Engineer: What is the target, and where does the binder sit?

Analyst: It is a Cro/C1-type helix-turn-helix DNA-binding domain-containing protein from Filimonas lacunae. The site spans its N-terminus and nearby helices and loops. Every structure and binding effect here is computed, not measured.

Engineer: The target sequence is: MPRNSTYVKEGILTGKIKTWEQIFDLYSISWIALDSGFRNATLRKKSRDTADFNAKETLKLAALFGLTYGQLHKFNLKCTGNKEYFK

The starting binder, a 125-residue nanobody, is: QVQLQESGGGLVQAGGSLRLSCAASGRTSSILLIGWFRKAPGKEREFVAAILPKYDLLYYADSVKGRFAFSRDNAKNTVYLQMNSLKPEDTAVYYCVAQLKGKNKDEPNEDNEYWGQGTQVTVSS

Co-folded model of the target and the binder:
């Protein structure tokens, strides 16, 4: 099987994945935390309020998923769209 | 805890078409991903295509994009791979593979892979 990060990438780019809970369906929070150097609790907390991801954190996660910074940043902004970040 | 049965392989001339089927049984509601790998003589196993049914997310290897197409019949728990414009280099045993969801979101999904027996596809020049 391709790496689970590949499925996350494709899901984000096609718009089929719209939330971090859906990311965690494909790539467990424990493995993302290990592979990105996040603490599990920190990743879980920020995944529920994606405005809390800073630029360095977004760069690390984007690299892990094979995305550009802008691609993941846009995804994270869309997650906050349900939380009135630009509404 | 999932059984996979492939069918639809055979011999076809280059440029021809085949449709592979994979019927899943057992804990099919736990299937996160179902797809196809192939093994040619003298080569390592190669990913071909997969679908994540929950998200209707399709992923193809670059070597097969535009030639191969997934479809599915949810009532029969069956996925299909339509293979068009077949080339001699597509000759391989094609395996259906399913990855099941882990017990929770903290568990790796990769440890729950199930493989079918394979179906031979032979493309003559």
């Amino acid at each position: 099987m391709p790496r689970n990060s590949t499925y996350v990438k494709e899901g984000i780019l096609t718009g089929k994945i719209k939330t971090w809970e859906q990311i965690f369906d494909l790539y467990s929070i424990s493995w993302i935390a290990l592979d990105s150097g996040f603490r599990n609790a920190t990743l879980r907390k920020k995944s529920r309020d994606t405005a809390d991801f800073n630029a360095k954190e977004t760069l690390k996660l984007a690299a892990l998923f094979g995305l550009t910074y802008g691609q993941l940043h846009k995804f994270n902004l869309k997650c906050t769209g349900n939380k009135e970040y630009f509404k | 805890q999932v059984q996979l049965q492939e069918s639809g392989g055979g011999l076809v001339q280059a440029g021809g078409s085949l449709r592979l089927s994979c019927a899943a049984s057992g804990r099919t509601s736990s299937i996160l991903l179902i797809g196809w790998f192939r093994k040619a003589p003298g080569k390592e196993r190669e990913f071909v295509a997969a679908i994540l049914p929950k998200y209707d997310l399709l992923y193809y290897a670059d070597s097969v994009k535009g030639r191969f197409a997934f479809s599915r019949d949810n009532a029969k728990n069956t996925v299909y791979l339509q293979m068009n414009s077949l080339k001699p280099e597509d000759t391989a045993v094609y395996y259906c593979v399913a990855q099941l969801k882990g017990k929770n979101k903290d568990e790796p999904n990769e440890d729950n892979e199930y493989w079918g027996q394979g179906t031979q596809v032979t493309v003559s020049s």

Numbering is sequential along each chain, not by an antibody scheme. Is binding gained or reduced with proline in place of the binder's Asn104?

Analyst: Gained, in the prediction, so this mutant becomes the parent, the design that further mutations build on. Neither residue at this CDR3 position keeps a steady hold on the target, and binder Asp106 loses its salt bridge to target Arg44. The contacts don't explain the gain, though proline may usefully stiffen the loop.

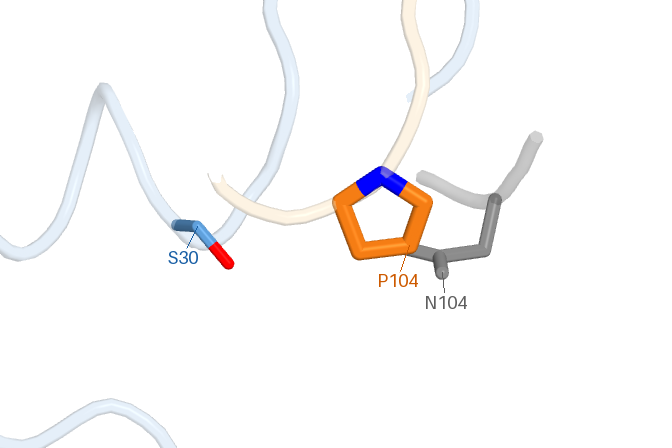
Proline (orange) in place of Asn104 (gray) near target Ser30 (blue), with the old binder laid onto the new pose. Here and below, any dashes link polar atoms that lie close in one sampled model; some don't hold up in repeat predictions, and the text doesn't count them.

Engineer: Evaluate tyrosine in place of Lys105.

Analyst: It probably matches the parent, which stays. In that parent, this CDR3 lysine rests against target Ser30, whereas tyrosine only grazes target Ser30 and Arg44. The positive charge seems dispensable.

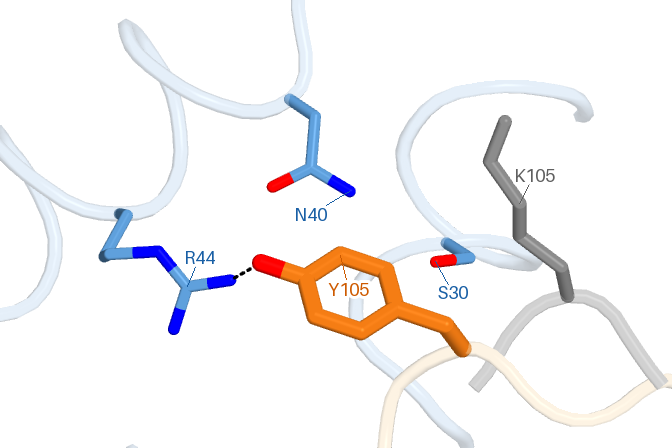
Tyrosine in place of Lys105, with target Ser30, Asn40 and Arg44.

Engineer: Is it correct that valine in place of Leu32 outperforms the parent?

Analyst: No, it is predicted to do far worse. This CDR1 leucine lies against target Leu26, and the mutant cannot be placed reliably. Valine is also hydrophobic, but may be too short to fill the same space.

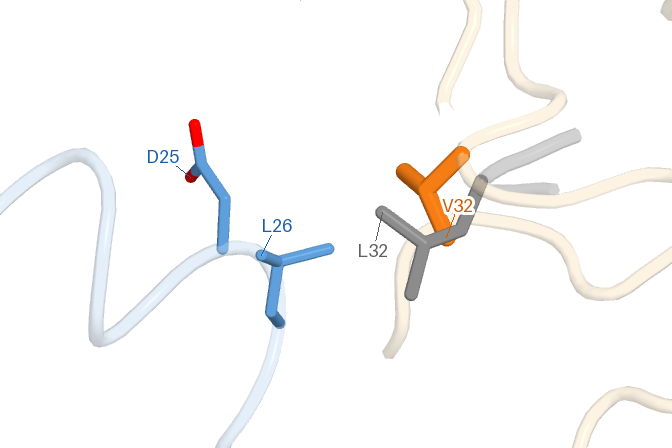
Valine in place of Leu32, with target Asp25 and Leu26.

Engineer: Is binding lost with alanine in place of Pro108?

Analyst: No, predicted binding is preserved, and the parent stays. This CDR3 proline only brushes target Trp31. Alanine makes no lasting contact, while binder Lys105 settles against that tryptophan. The proline ring apparently contributes little.

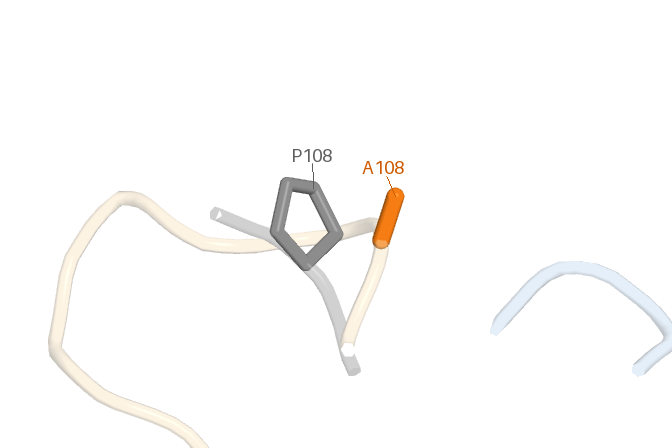
Alanine in place of Pro108, with the old binder laid onto the new pose.

Engineer: How does aspartate in place of Tyr55 fare?

Analyst: Far worse, as modelled. This CDR2 tyrosine lies across target Gln22, Asp25 and Leu26 and hydrogen-bonds to that aspartate. The mutant has no dependable pose. Losing the ring probably costs packing, and the new acid may be repelled by target Asp25.

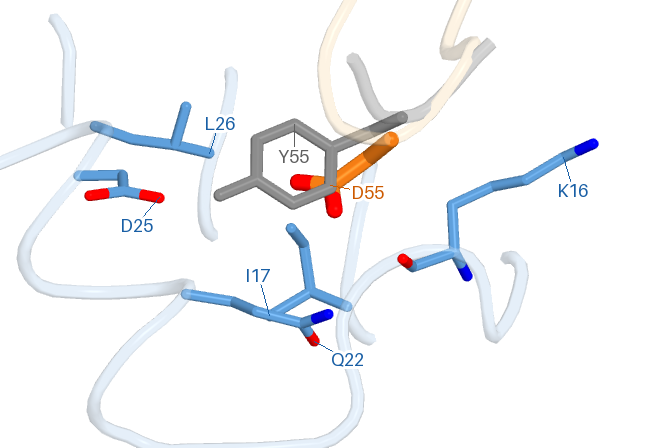
Aspartate in place of Tyr55, laid onto the parent's pose, with target Gln22, Asp25 and Leu26.

Engineer: Is binding gained or reduced with glycine in place of Asp106?

Analyst: Neither; it is predicted to be unchanged, so the parent stays. This CDR3 aspartate only skims target Trp31, and glycine has no stable contact. There seems to be little interaction to lose.

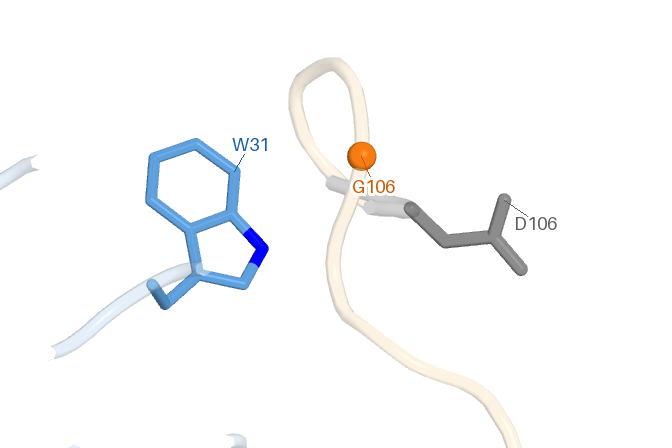
Glycine in place of Asp106, with target Trp31.

Engineer: Evaluate tyrosine in place of Gln99 against the parent.

Analyst: It probably underperforms by a wide margin. This CDR3 glutamine lightly touches target Met1 and Asn4, and the mutant's placement is uncertain. A rigid aromatic ring may not fit beside the target's N-terminus, so a light contact need not mean spare room.

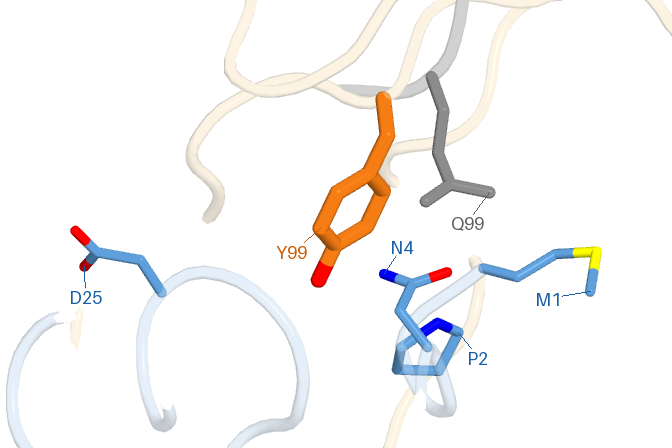
Tyrosine in place of Gln99, with target Met1, Pro2, Asn4 and Asp25.

Engineer: Does proline in place of Leu57 outperform the parent?

Analyst: No, it is expected to fall far short. This CDR2 leucine packs against target Glu10, Gly11 and Lys16, and no convincing pose emerges for the mutant. Proline has less reach and restricts the backbone, which could both remove packing and distort the loop.

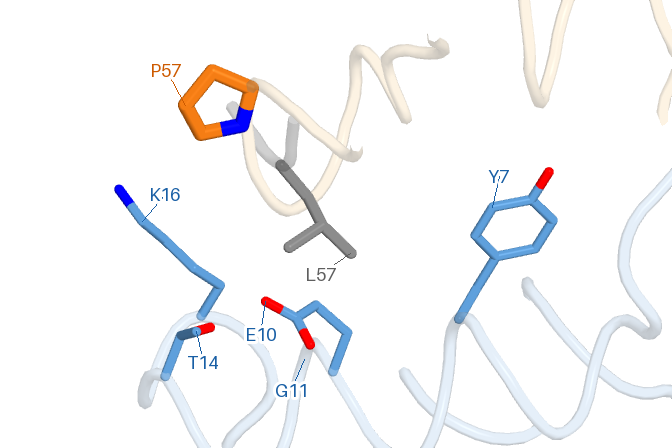
Proline in place of Leu57, laid onto the parent's pose, with target Glu10, Gly11 and Lys16.

Engineer: Is binding lost with asparagine in place of Tyr55?

Analyst: Yes, predicted binding declines sharply. The tyrosine's contacts with target Gln22, Asp25 and Leu26 give way to an uncertain pose. Asparagine is neutral, so charge repulsion cannot explain both losses at this position. The missing aromatic ring is the likelier shared cause.

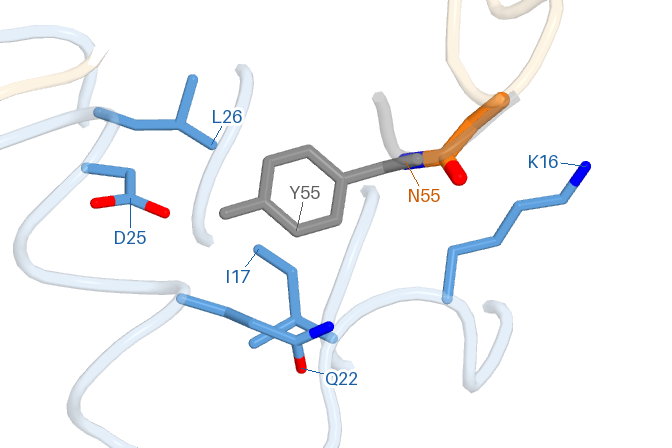
Asparagine in place of Tyr55, with target Gln22, Asp25 and Leu26.

Engineer: Briefly, how does glutamine in place of Lys105 fare?

Analyst: About equally, by prediction, and the parent stays. The lysine's contact with target Ser30 disappears, and glutamine forms nothing steady instead. Together with the tyrosine result, this suggests a tolerant position.

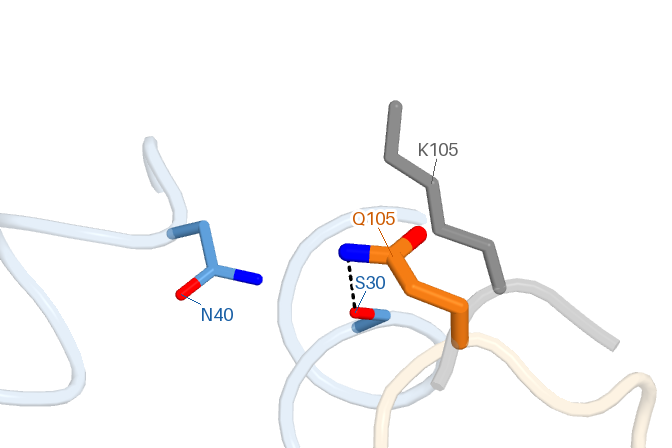
Glutamine in place of Lys105, with target Ser30 and Asn40.

Engineer: Is binding gained or reduced with phenylalanine in place of Leu33?

Analyst: Greatly reduced, as computed. This CDR1 leucine nestles against target Met1 and Tyr7, while the mutant finds no reliable arrangement. Phenylalanine suits those partners chemically, so its bulk and flat shape are the more plausible problem.

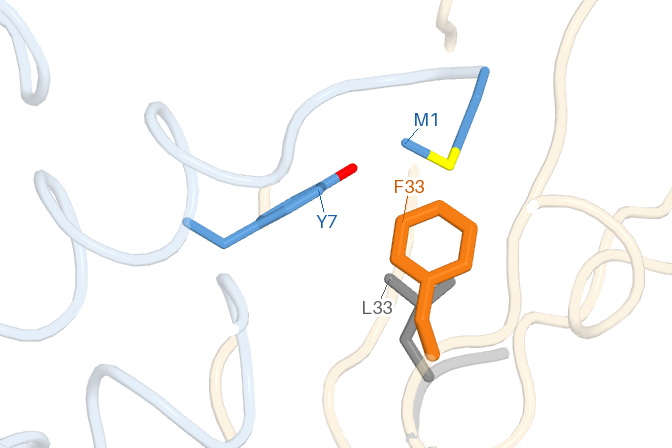
Phenylalanine in place of Leu33, with target Met1 and Tyr7.

Engineer: Evaluate leucine in place of Ala50.

Analyst: It probably underperforms the parent. This CDR2 alanine just reaches target Tyr7, and with leucine the pose is unresolved. The gap beside the target's ring may admit a methyl group but little more.

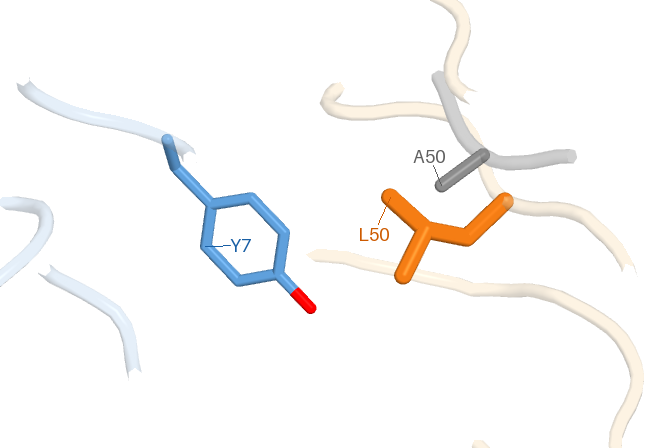
Leucine in place of Ala50, with target Tyr7.

Engineer: Is it fair to say that proline in place of Leu52 beats the parent?

Analyst: No, it is predicted to do much worse. This CDR2 leucine spans target Tyr7 and Leu26, and the mutant cannot be positioned with confidence. Proline probably cannot cover both hydrophobic partners, and it may also bend the loop.

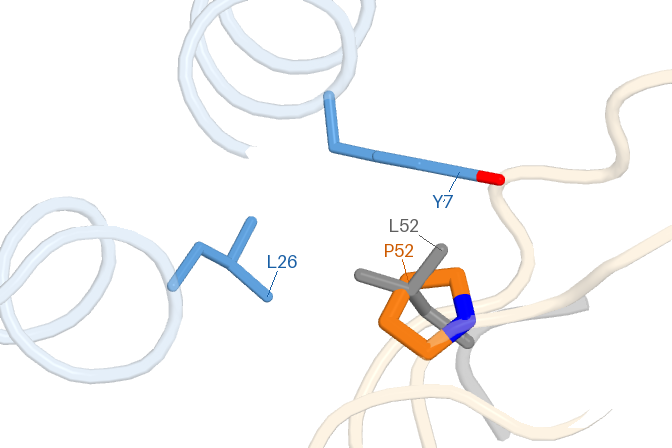
Proline in place of Leu52, with target Tyr7 and Leu26.

Engineer: Is binding lost with arginine in place of Pro108?

Analyst: No, a large gain is predicted, and this mutant becomes the parent, retaining Pro104. Where proline hardly met target Trp31, arginine packs against it and forms a salt bridge with target Asp35. Its long chain and charged tip seem to suit an aromatic ring beside an acid, despite the like charge of target Arg3 nearby.

Other new contacts may contribute. Binder Leu57 meets target Tyr7, binder Glu107 makes a backbone hydrogen bond to target Trp31, and binder Asn109 hydrogen-bonds to the backbone of target Asp25.

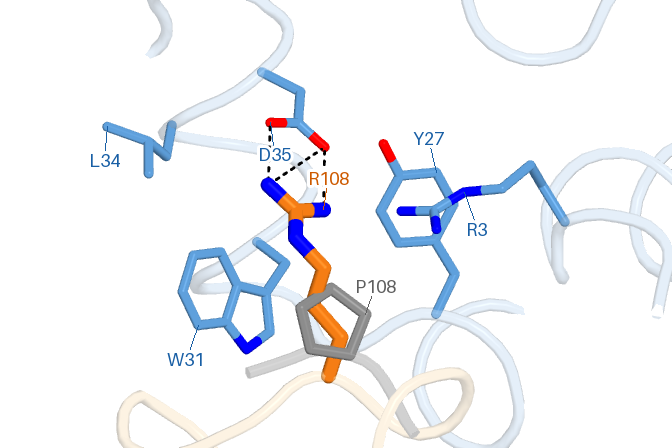
Arginine in place of Pro108, with target Arg3, Trp31 and Asp35.

Engineer: How does glutamate in place of Gln99 fare against this parent?

Analyst: Far worse, in the prediction. The parent's glutamine now hydrogen-bonds to target Asn4, and the mutant has no trustworthy pose. Glutamate is similar in size, but adds charge and lacks the amide's hydrogen-bond donor. With tyrosine also disfavored, the position seems to need both modest size and neutrality.

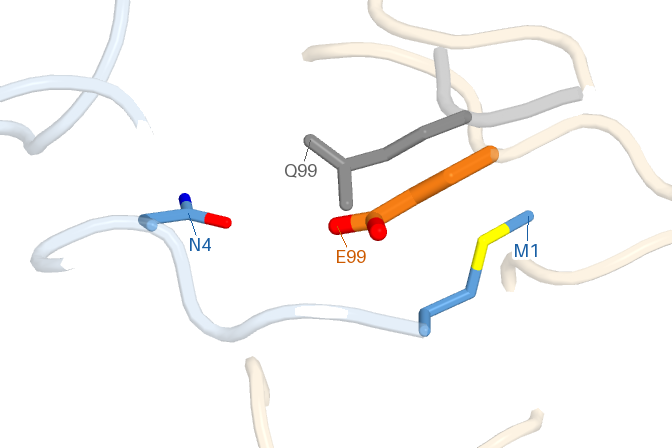
Glutamate in place of Gln99, with target Met1 and Asn4.

Engineer: Is binding gained or reduced with phenylalanine in place of Arg108?

Analyst: Predicted binding is greatly reduced. Phenylalanine gives up the contacts with target Trp31 and Asp35 and merely grazes target Asn4. Binder Lys105 picks up the tryptophan, but binder Leu32, Ala50 and Gln99 lose their contacts with target Leu26, Tyr7 and Asn4, respectively. Bulk alone apparently cannot replace arginine's reach and charge.

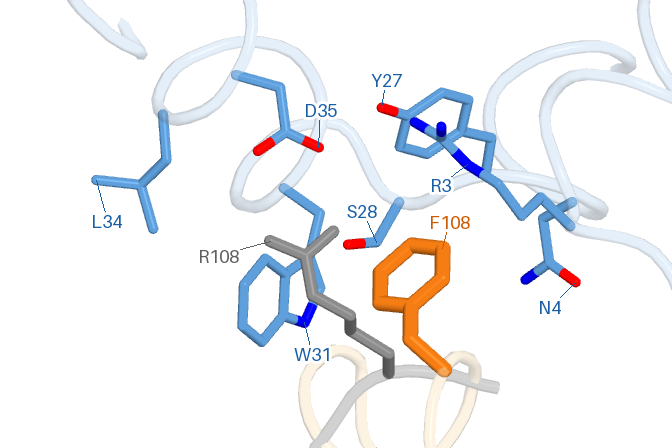
Phenylalanine in place of Arg108, with target Asn4, Trp31 and Asp35.

Engineer: Evaluate phenylalanine in place of Leu32.

Analyst: It probably falls far below the parent. Like leucine, it touches target Leu26, and binder Lys101 gains a hydrogen bond to the backbone of target Asp25. However, binder Ala50 and Leu57 lose their packing against target Tyr7, as does binder Leu52 against target Leu26. The ring may wedge CDR2 away. Given the valine result, leucine's particular size and shape seem to matter.

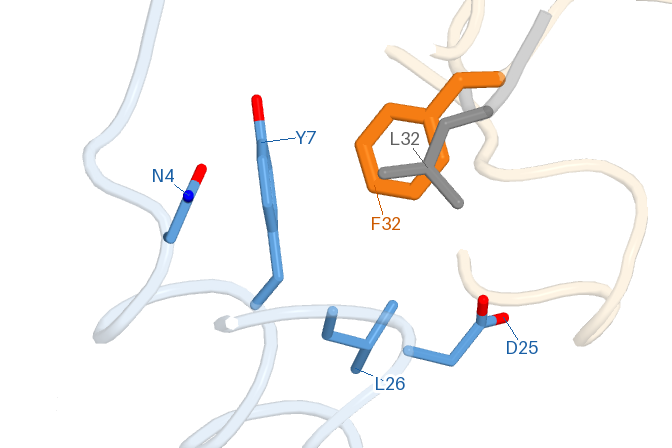
Phenylalanine in place of Leu32, with target Tyr7, Asp25 and Leu26.

Engineer: Which design is best overall?

Analyst: The one with proline in place of Asn104 and arginine in place of Pro108. It is predicted to bind far better than the start, with moderate confidence in its interface. Its sequence is: QVQLQESGGGLVQAGGSLRLSCAASGRTSSILLIGWFRKAPGKEREFVAAILPKYDLLYYADSVKGRFAFSRDNAKNTVYLQMNSLKPEDTAVYYCVAQLKGKPKDERNEDNEYWGQGTQVTVSS

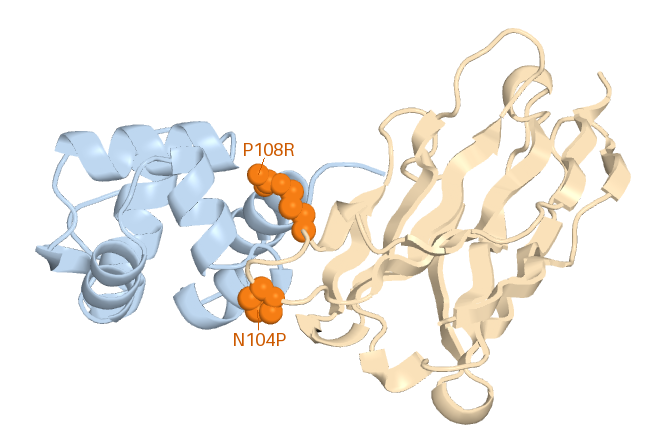
The final complex, with the target pale blue, the binder pale orange, and binder Pro104 and Arg108 side chains as orange spheres.

Engineer: What does this target want from a binder?

Analyst: The predictions favor closely fitted hydrophobic side chains over target Met1, Tyr7 and Leu26: binder leucines at 32, 33, 52 and 57, a small Ala50, and an aromatic Tyr55 that also hydrogen-bonds to target Asp25. In CDR3, they favor Pro104, neutral Gln99 beside target Asn4, and Arg108 reaching target Trp31 and Asp35.

Salt bridges also join binder Lys54 and Lys101 to target Asp25, binder Asp56 to target Lys16, and binder Glu110 to target Arg3, though no mutant tests them. Binder positions 105 and 106 appear tolerant, at least before Arg108 is present.

In the binder, the predictions argue against resizing the hydrophobic contacts, putting proline at 52 or 57, trading Tyr55 for a small polar residue, adding a ring or an acid at 99, and replacing Arg108 with an uncharged side chain.